# Mutational analysis of a minibinder against FAM72A

The target was protein FAM72A from Lophotrochozoa. Its site comprised a strand with flanking loops, a neighbouring cysteine-rich surface and a short helix near the N-terminus.

Target sequence: MPEKDVLPTFENKRVVELTCKFCGNVVCDRGMKAILLADAAVELYSTDLPPADSVALINASYQTEKCKCRIKDIACLGCGNVVGYTVVQPCRLCLESCNNGHFWMFLSQGVDAMDRVDHTGTSILLWGQLQLEEARLREKRSDFSLECCR

Starting binder (92 residues): SYRMASATFEWRGMELTVTLVVDAETNEIIDAALDAEDGVAVPTFSPESGIHVNFIIEQDPDDPNVFTVTVIFIDADGNELETKELTIEFEN

A model of the two together, with the target as the first chain:
Amino acid sequence: MPEKDVLPTFENKRVVELTCKFCGNVVCDRGMKAILLADAAVELYSTDLPPADSVALINASYQTEKCKCRIKDIACLGCGNVVGYTVVQPCRLCLESCNNGHFWMFLSQGVDAMDRVDHTGTSILLWGQLQLEEARLREKRSDFSLECCR
Amino acid sequence: SYRMASATFEWRGMELTVTLVVDAETNEIIDAALDAEDGVAVPTFSPESGIHVNFIIEQDPDDPNVFTVTVIFIDADGNELETKELTIEFEN
């Protein structure tokens, strides 16, 4: 899927950090609170990018009884417990539906969520600010790397 | 630039909000979004439930600031379950 700019309706959504309930490792640093329309009692969080180096996809993909999407479970790399799932092949109805377009889901039974703070450390980080915050972190890491080479 | 306006409705005990985003100069539709819990929670893929939502959005022929949004709930087989009709009005 090509990357998309943050839609205006998402600019003020809070960014959450997700940690594994079983071992405490960070499994995602750019989560969004999500909901299933058919079952609001299901608490979950979603993200737009693969949480690289934090989770592994478990072997077999499968379909649920309710949908033609193919999904895979995802497991925390720190401990191996299942923490969510990813959509590996979306069905046409889900792809055409009005939703947030996130293919990665974390279930509240496997993760804890905490609001991230912005670069000042005093305000909640919002999705509209996320591109700038990541640029700041990249620049800081580059400066550290140059210093270490001396 | 863009403008945003919203309307809320109840569906199966949930309060849902539709937000339209239009170009501020042309009123062309840029996007439409649905959310729940007073804007906190956003619908995602629903492989375990199979409930889908589509919009039909029509600009009022007599008032360019008024839009009718038909929200269509669809089951996993593609059958229409329910529709809700909303009016969203942008201020001059």
């Amino acid at each position: 899927m090509p990357e998309k700019d943050v839609l205006p309706t998402f600019e003020n959504k809070r960014v959450v950090e997700l940690t594994c309930k079983f071992c405490g490792n960070v499994v995602c640093d750019r989560g969004m609170k999500a909901i299933l329309l058919a079952d609001a009692a299901v608490e979950l969080y979603s993200t737009d990018l693969p949480p690289a180096d934090s989770v592994a996809l478990i072997n077999a993909s499968y379909q649920t009884e309710k949908c033609k999407c193919r999904i895979k479970d995802i497991a925390c790399l720190g401990c191996g417990n299942v923490v969510g799932y990813t959509v590996v092949q979306p069905c046409r109805l889900c792809l055409e539906s009005c939703n947030n377009g996130h293919f990665w889901m974390f279930l509240s039974q496997g993760v804890d969520a905490m609001d991230r703070v912005d670069h000042t450390g005093t305000s909640i980080l919002l999705w509209g600010q996320l591109q700038l915050e990541e640029a700041r972190l990249r620049e800081k890491r580059s400066d550290f790397s140059l210093e270490c080479c001396r | 630039s863009y403008r945003m306006a919203s309307a809320t409705f109840e569906w199966r005990g949930m309060e849902l909000t539709v937000t339209l985003v239009v170009d501020a100069e042309t009123n062309e539709i840029i996007d439409a979004a649905l959310d729940a819990e007073d804007g906190v929670a956003v619908p995602t893929f629903s492989p375990e439930s199979g409930i889908h939502v589509n919009f039909i959005i029509e600009q009022d022929p007599d008032d360019p600031n008024v839009f009718t949004v038909t929200v269509i709930f669809i089951d996993a087989d593609g059958n229409e379950l329910e529709t809700k009709e909303l009016t969203i009005e942008f201020e001059n």

All structures and binding effects described here were predicted by computer rather than measured in the laboratory. Each variant was compared with its parent, the best design at that point. Mutated positions belong to the binder, and their contact partners to the target.

## Ala33Ser, Glu48Val and Asp77Ser

Ala33, in strand 3, rested on target Thr9, while loop residues Glu48 and Asp77 only grazed the surface. The predicted effect on binding was an impairment. Ser33 kept its contact, Val48 met Leu36 and Ser77 remained peripheral, so the contacts did not explain the decline.

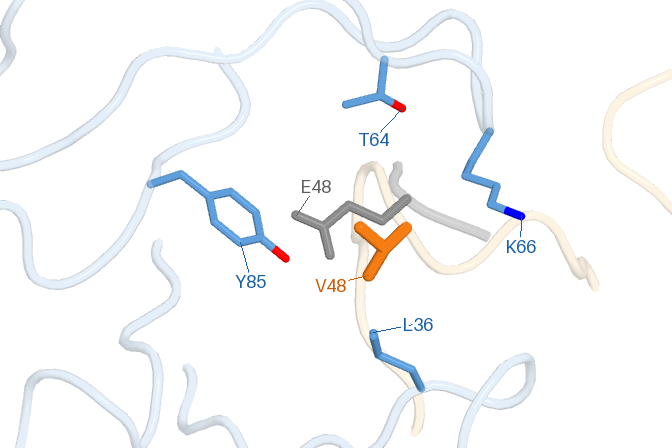
Glu48Val near target Leu36, Thr64, Lys66 and Tyr85, with the old side chain gray, the new one orange and target residues blue. In every panel, a dashed line is a polar contact in that particular model; a bond that most other predictions lack is treated as absent in the text.

## Ala41Ser, Ser49Gly and His52Phe

Ala41 (strand 4) touched target Ile35, Ser49 (loop) touched Ala38, and His52 (strand 5) lay against Leu93, Cys94 and Ser97. The resulting design was predicted to bind about as tightly as the parent. Ser41 hydrogen-bonded to Lys33, Ile35 and Asn100, and Phe52 kept the histidine's partners. Gly49 drew away and binder Glu37 lost its salt bridge to target Lys33, possibly offsetting the gains.

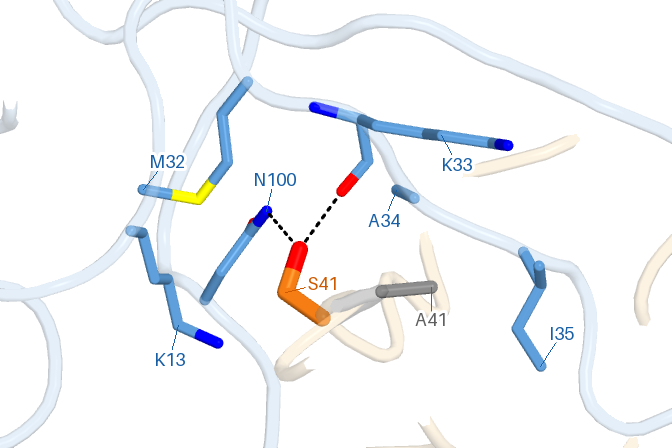
Ala41Ser with target Lys33, Ile35 and Asn100.

## Glu48Lys, Val53Ile and Phe55Met

Glu48 was peripheral, whereas Val53 and Phe55 in strand 5 covered target Cys98, with Val53 also reaching Leu37. When these mutations were applied, predicted binding stayed flat. Lys48 reached Thr64 and Tyr85. Both hydrophobic replacements preserved their contacts, suggesting some latitude in shape there.

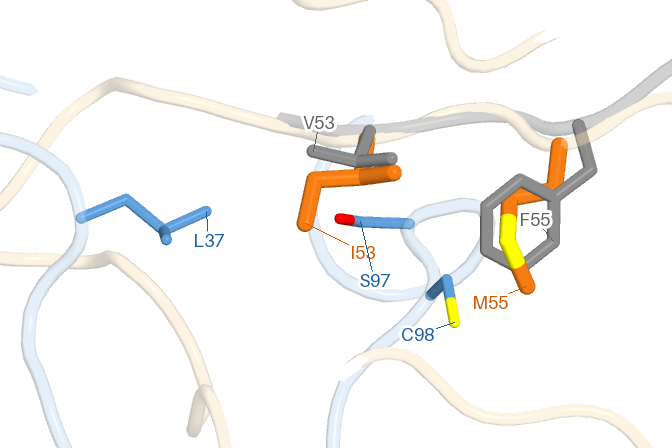
Val53Ile and Phe55Met with target Leu37, Ser97 and Cys98.

## Pro43Val and Ser46Asn

Pro43, in strand 4, contacted target Ile35, Leu37 and Asn100; loop residue Ser46 made only glancing contact. With these mutations, the binder held the target about as firmly in the model. Val43, which has the backbone NH that proline lacks, paired with the Ile35 and Leu37 backbone, and Asn46 met Leu36 and Tyr85. Losses elsewhere, including the Glu37 salt bridge, may have cancelled any benefit.

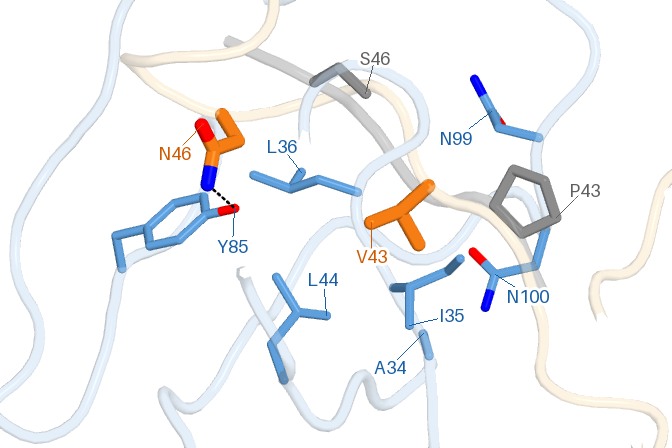
Pro43Val and Ser46Asn with target Ile35, Leu36, Leu44 and Tyr85.

## Ala36Tyr, Ala41Tyr and Ala76Tyr

Ala36 (strand 3) and Ala41 touched target Ile35, while Ala76 sat in a loop at the rim. The predicted result was essentially neutral. Tyr36 extended to Ala40, Tyr41 to Leu37, Ser97 and Cys98, and Tyr76 to Lys66, Cys67 and Lys68. The rings apparently found room without adding net benefit.

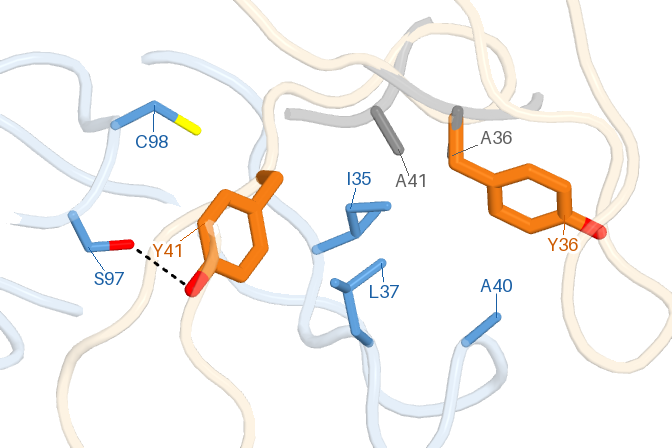
Ala41Tyr and Ala36Tyr with target Ile35, Leu37, Ala40, Ser97 and Cys98, the old binder superimposed on the new pose.

## Leu34Phe, Phe45Arg and Phe55Tyr

Leu34 (strand 3) touched target Leu37, and Phe55 touched Cys98. Loop residue Phe45 nestled among Val87, Pro90, Cys94 and Phe103. This variant was predicted to bind far more loosely than the parent. Phe34 and Tyr55 kept their partners, but Arg45 left the pocket and contacted only Tyr85. A charged group suits such a hydrophobic site poorly, making Arg45 the likeliest cause, although it was not tested alone.

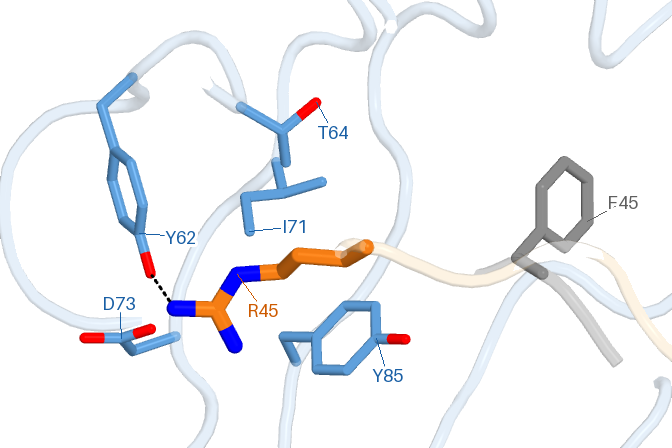
Phe45Arg with target Thr64, Ile71, Asp73 and Tyr85, the old binder superimposed on the new pose.

## Glu37Tyr and Ser46Phe

Glu37, in strand 3, formed a salt bridge with target Lys33, and Ser46 skimmed Leu36, Cys67 and Cys94. Applying both mutations left predicted binding level. Tyr37 lay on Ile35 and hydrogen-bonded to Glu43, while Phe46 reached Cys94 and Met105. The salt bridge thus appeared replaceable.

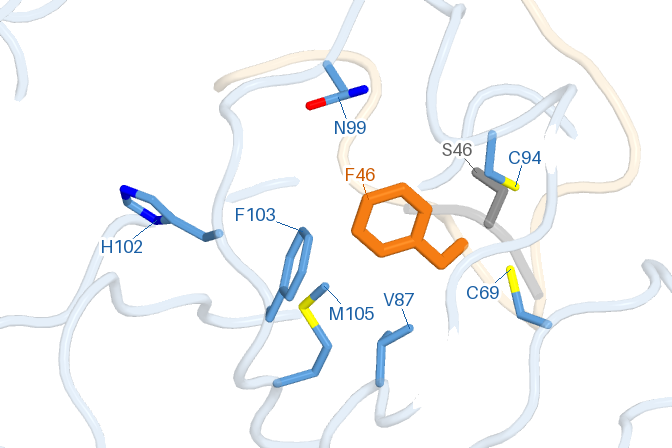
Ser46Phe with target Cys94, Phe103 and Met105.

## Met4Gln, Leu34Lys and Asp75Glu

Met4 (strand 1) rested on target Pro8, Leu34 contacted Leu37, and loop residue Asp75 brushed Leu93. With these mutations, the modelled binder held the target less firmly. Gln4 had no stable contact, Lys34 exchanged hydrophobic packing for a hydrogen bond to the Cys98 backbone, and Glu75 stayed marginal. The loss of nonpolar contact was a plausible cause.

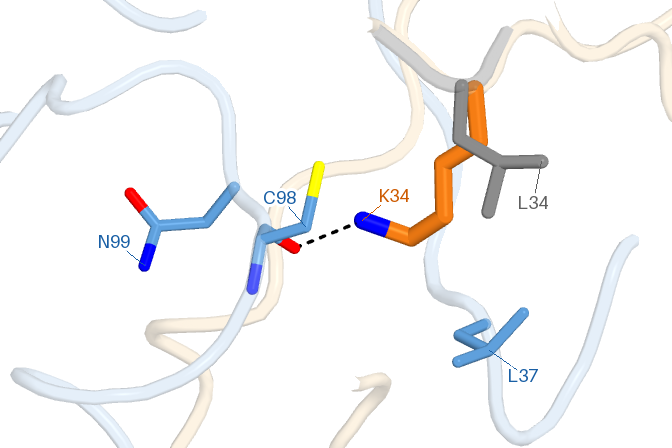
Leu34Lys with target Leu37, Cys98 and Asn99.

## Thr19Val, Pro43Leu and Pro47Ser

Thr19 (strand 2) touched target Thr9, and Pro43 lay on Ile35 and Leu37. Loop residue Pro47 contacted Thr64, Cys67, Ile71 and Tyr85. The prediction was for no appreciable change. Val19 kept its contact and Leu43 paired with the target strand as valine had, but Ser47 retained only Thr64. Gains and losses may have balanced.

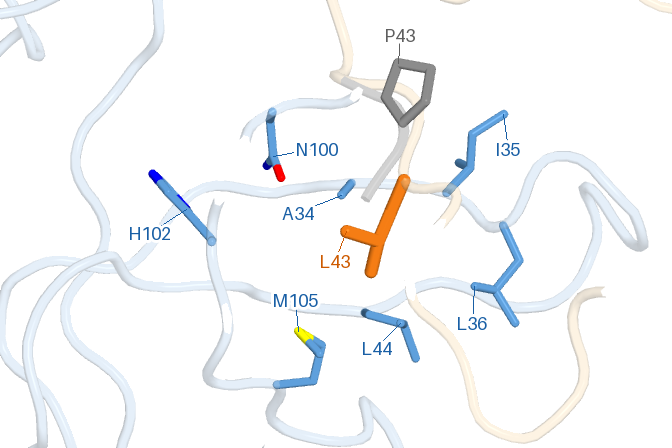
Pro43Leu with target Ala34, Ile35, Leu44 and Met105.

## Ala41Ser and Pro43Val

Both original residues lay against target Ile35, and Pro43 also contacted Leu37 and Asn100. The resulting design was predicted to bind more tightly, and it became the new parent. Ser41 made backbone hydrogen bonds with Lys33 and Ile35 and also bonded to Asn100. Val43 continued the pairing with Ile35 and Leu37 and packed against Leu36 and Leu44. Each mutation had appeared in a neutral variant; together they probably let strand 4 join the target's sheet more completely.

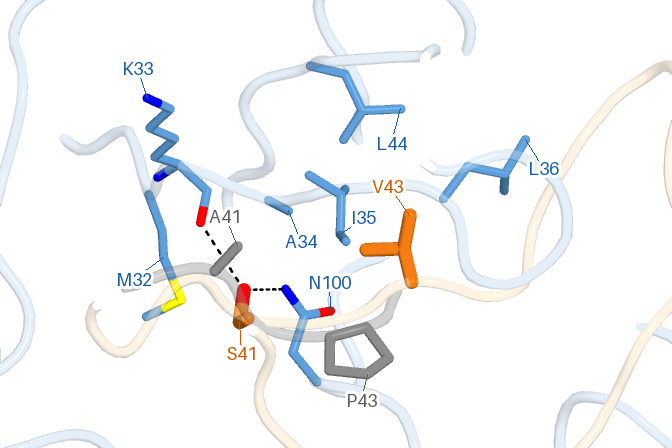
Pro43Val and Ala41Ser with target Lys33, Ile35, Leu36, Leu44 and Asn100.

## Val40Ile and Ser49Asp

Val40, in strand 4, now covered target Lys33, Ala34 and Ile35, while Ser49 was barely engaged. On mutation, computed binding stayed flat. Ile40 kept the same partners, as might be expected of another β-branched residue, and Asp49 touched Lys66.

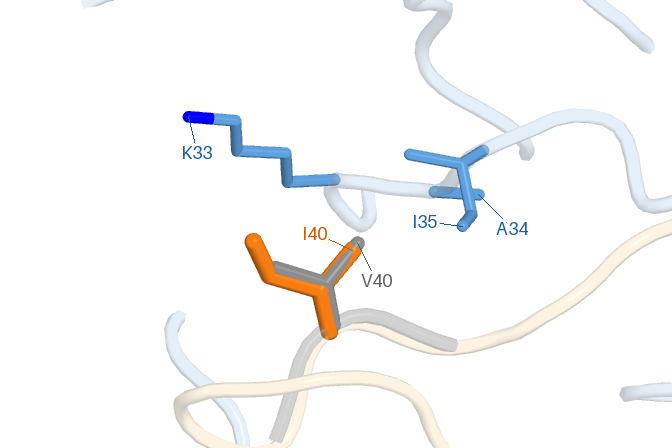
Val40Ile with target Lys33, Ala34 and Ile35.

## Ala33Val, Leu34Ile and Pro47Val

Ala33 touched target Thr9, Leu34 now only brushed Cys98, and Pro47 rested on Ile71 and Tyr85. With these mutations, the binder was predicted to hold the target less firmly. Val33 and Ile34 kept their partners, and Val47 exchanged Ile71 for Thr64. Binder Tyr2 and Asp31 lost hydrogen bonds to target Glu11 and Thr9, hinting at a disturbed fit against the N-terminal helix.

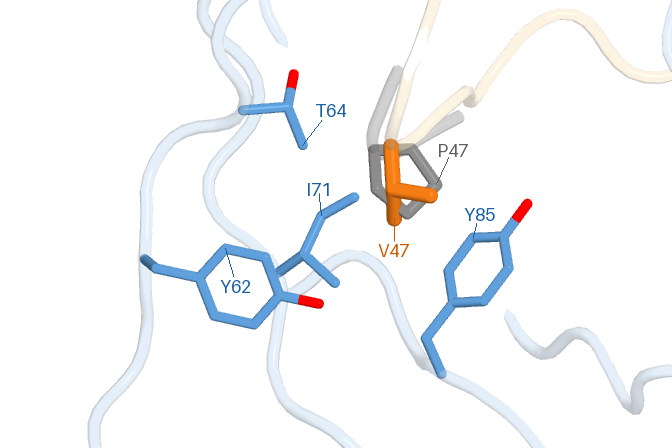
Pro47Val with target Thr64, Ile71 and Tyr85.

## Thr19Leu, Pro47Asn and Ile51Leu

Thr19 contacted target Thr9, Pro47 contacted Ile71 and Tyr85, and loop residue Ile51 covered Leu37 and Ala38. The predicted effect was negligible. Leu19 eased away from Thr9, Asn47 kept Ile71, and Leu51 retained both partners. The Tyr2 hydrogen bond disappeared here too, so its loss alone was unlikely to explain the preceding result.

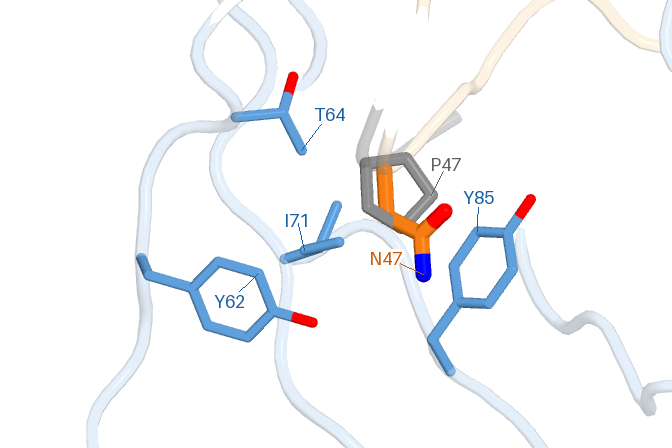
Pro47Asn with target Thr64, Ile71 and Tyr85.

## Ile30Thr and Val43Asn

Ile30 (strand 3) grazed target Pro8, while Val43 paired with the target strand and touched Leu36 and Leu44. The variant was predicted to bind about as tightly as the parent. Thr30 made no lasting contact. Asn43 preserved the pairing and replaced packing with hydrogen bonds to Asn100 and His102, suggesting that the backbone mattered more here than a hydrophobic side chain.

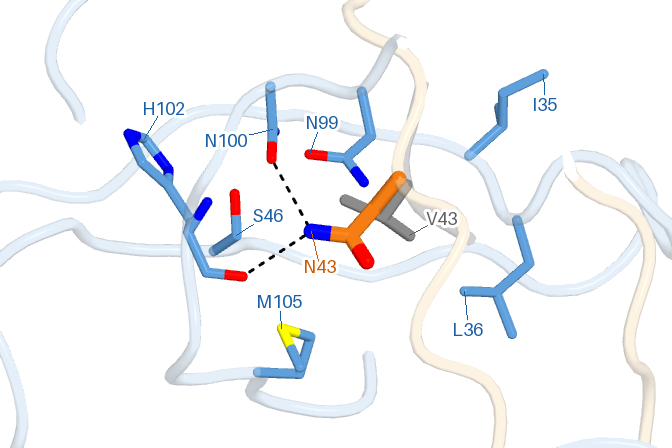
Val43Asn with target Ile35, Leu36, Asn100 and His102.

## Val43Tyr, Phe45Leu and Ser46Glu

Val43 and Ser46 touched target Leu36, and Phe45 contacted Cys69, Val87, Cys94, Asn99, Phe103 and Met105. When these mutations were applied, predicted binding went down. Tyr43 kept the strand pairing and Glu46 added Tyr85, but Leu45 lost Cys69, Asn99 and Met105. Binder Ser41 and Val42 also lost some of their hydrogen bonding. An underfilled pocket, crowding by the tyrosine, or both could have been responsible.

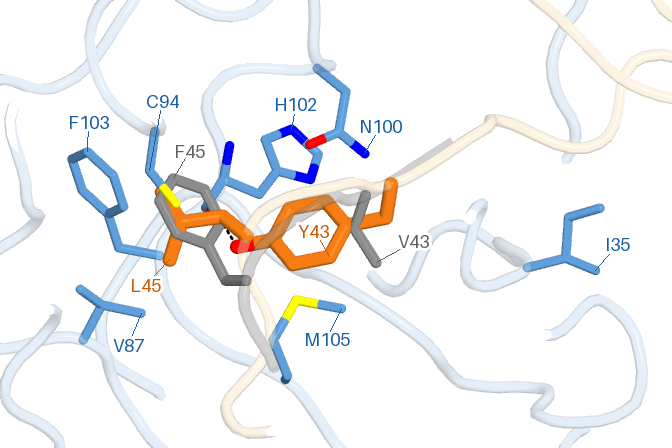
Phe45Leu and Val43Tyr with target Val87, Cys94, Asn100, Phe103 and Met105.

## Met4Ile and Glu48Ile

Met4 lay on target Pro8, and Glu48 brushed Lys66. With these mutations, the modelled binder held the target about as firmly. Ile4 lost contact and Ile48 remained marginal. The Met4 contact therefore seemed dispensable, shifting suspicion for the earlier Met4Gln variant toward Leu34Lys.

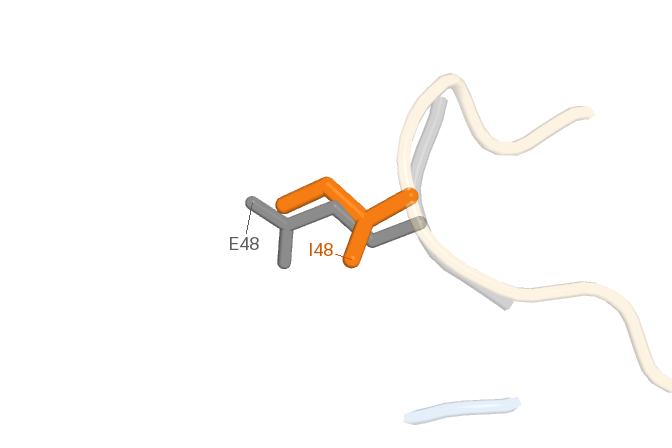
Glu48Ile, with no target residue close enough to be drawn.

## Ser46Asp, Ser49Asp and His52Phe

Ser46 touched target Leu36, Ser49 was loosely engaged, and His52 lay on Leu93 and Cys94. The predicted effect was an improvement, and all three mutations were carried forward. Asp46 kept Leu36, Asp49 met Ala38, and Phe52 additionally reached Cys67 and Ser97. Binder Pro47 gained a backbone hydrogen bond with target Glu65. The phenyl ring plausibly suited this largely nonpolar patch, but both Phe52 and Asp49 had appeared in neutral variants, so no single mutation could be credited.

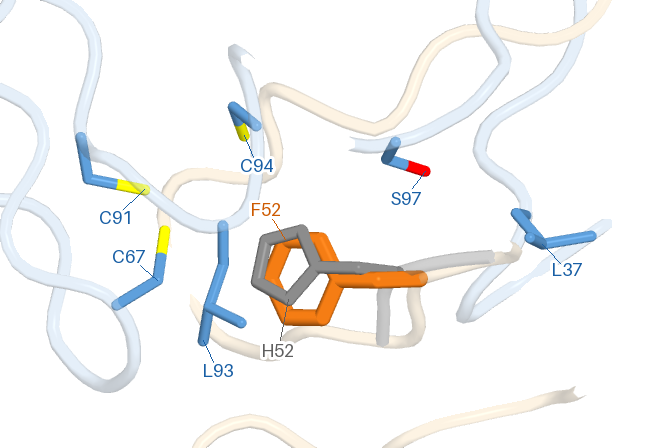
His52Phe with target Cys67, Leu93, Cys94 and Ser97.

## Tyr2Asp and Ser41Lys

Tyr2 (strand 1) lay on target Pro8 and hydrogen-bonded to Glu11, while Ser41 bonded to Lys33, Ile35 and Asn100. This variant was predicted to bind far more loosely than the parent. Asp2 scarcely reached the target. Lys41 contacted Phe10, Lys13, Met32 and Asn100 but lost the bonds to Lys33 and Asn100. Since tyrosine had been tolerated at position 41, bulk alone was a weak explanation; positive charge near target lysines and loss of the Tyr2 ring may both have contributed.

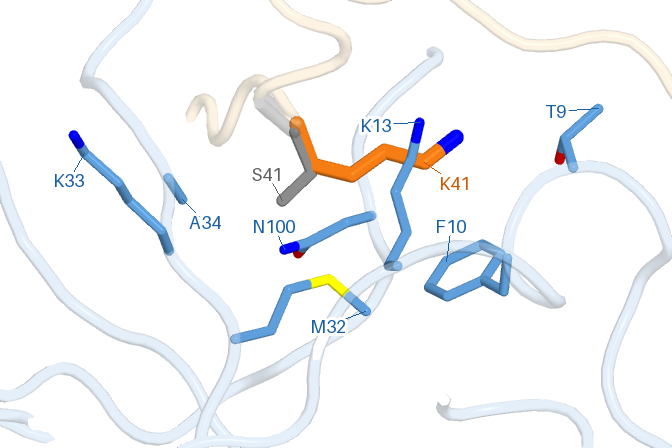
Ser41Lys with target Phe10, Lys13, Met32, Lys33 and Asn100.

## Final design and requirements of the site

The best design carried Ala41Ser, Pro43Val, Ser46Asp, Ser49Asp and His52Phe. It was predicted to bind far better than the starting binder, with a confidently modelled interface.

Final sequence: SYRMASATFEWRGMELTVTLVVDAETNEIIDAALDAEDGVSVVTFDPEDGIFVNFIIEQDPDDPNVFTVTVIFIDADGNELETKELTIEFEN

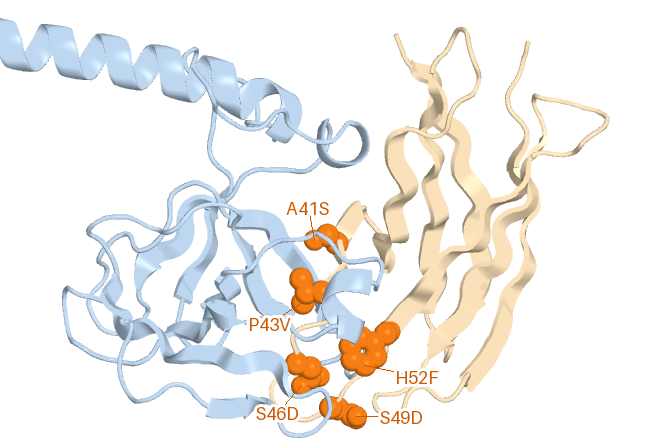
The final complex, with the target pale blue, the binder pale orange and side chains differing from the start shown as orange spheres.

The predictions favored a binder strand at positions 40–43 paired with target Lys33 to Leu37, with a small hydrogen-bonding residue at 41 combined with a backbone NH donor, such as valine or asparagine, at 43. They also favored phenylalanine at 45 in the pocket around target Val87, Cys94 and Phe103, and phenylalanine at 52 together with aspartates at 46 and 49. Hydrophobic binder residues at 51, 53 and 55 covered target Leu37 and Cys98 and tolerated conservative exchanges, while Tyr2 and Ala33 met the N-terminal helix.

The mutations to avoid, each seen only in combination, were charged or smaller replacements for Phe45, lysine at 41, aspartate at 2, and substitutions at Ala33 or Leu34. Adding large rings at the rim brought no predicted gain.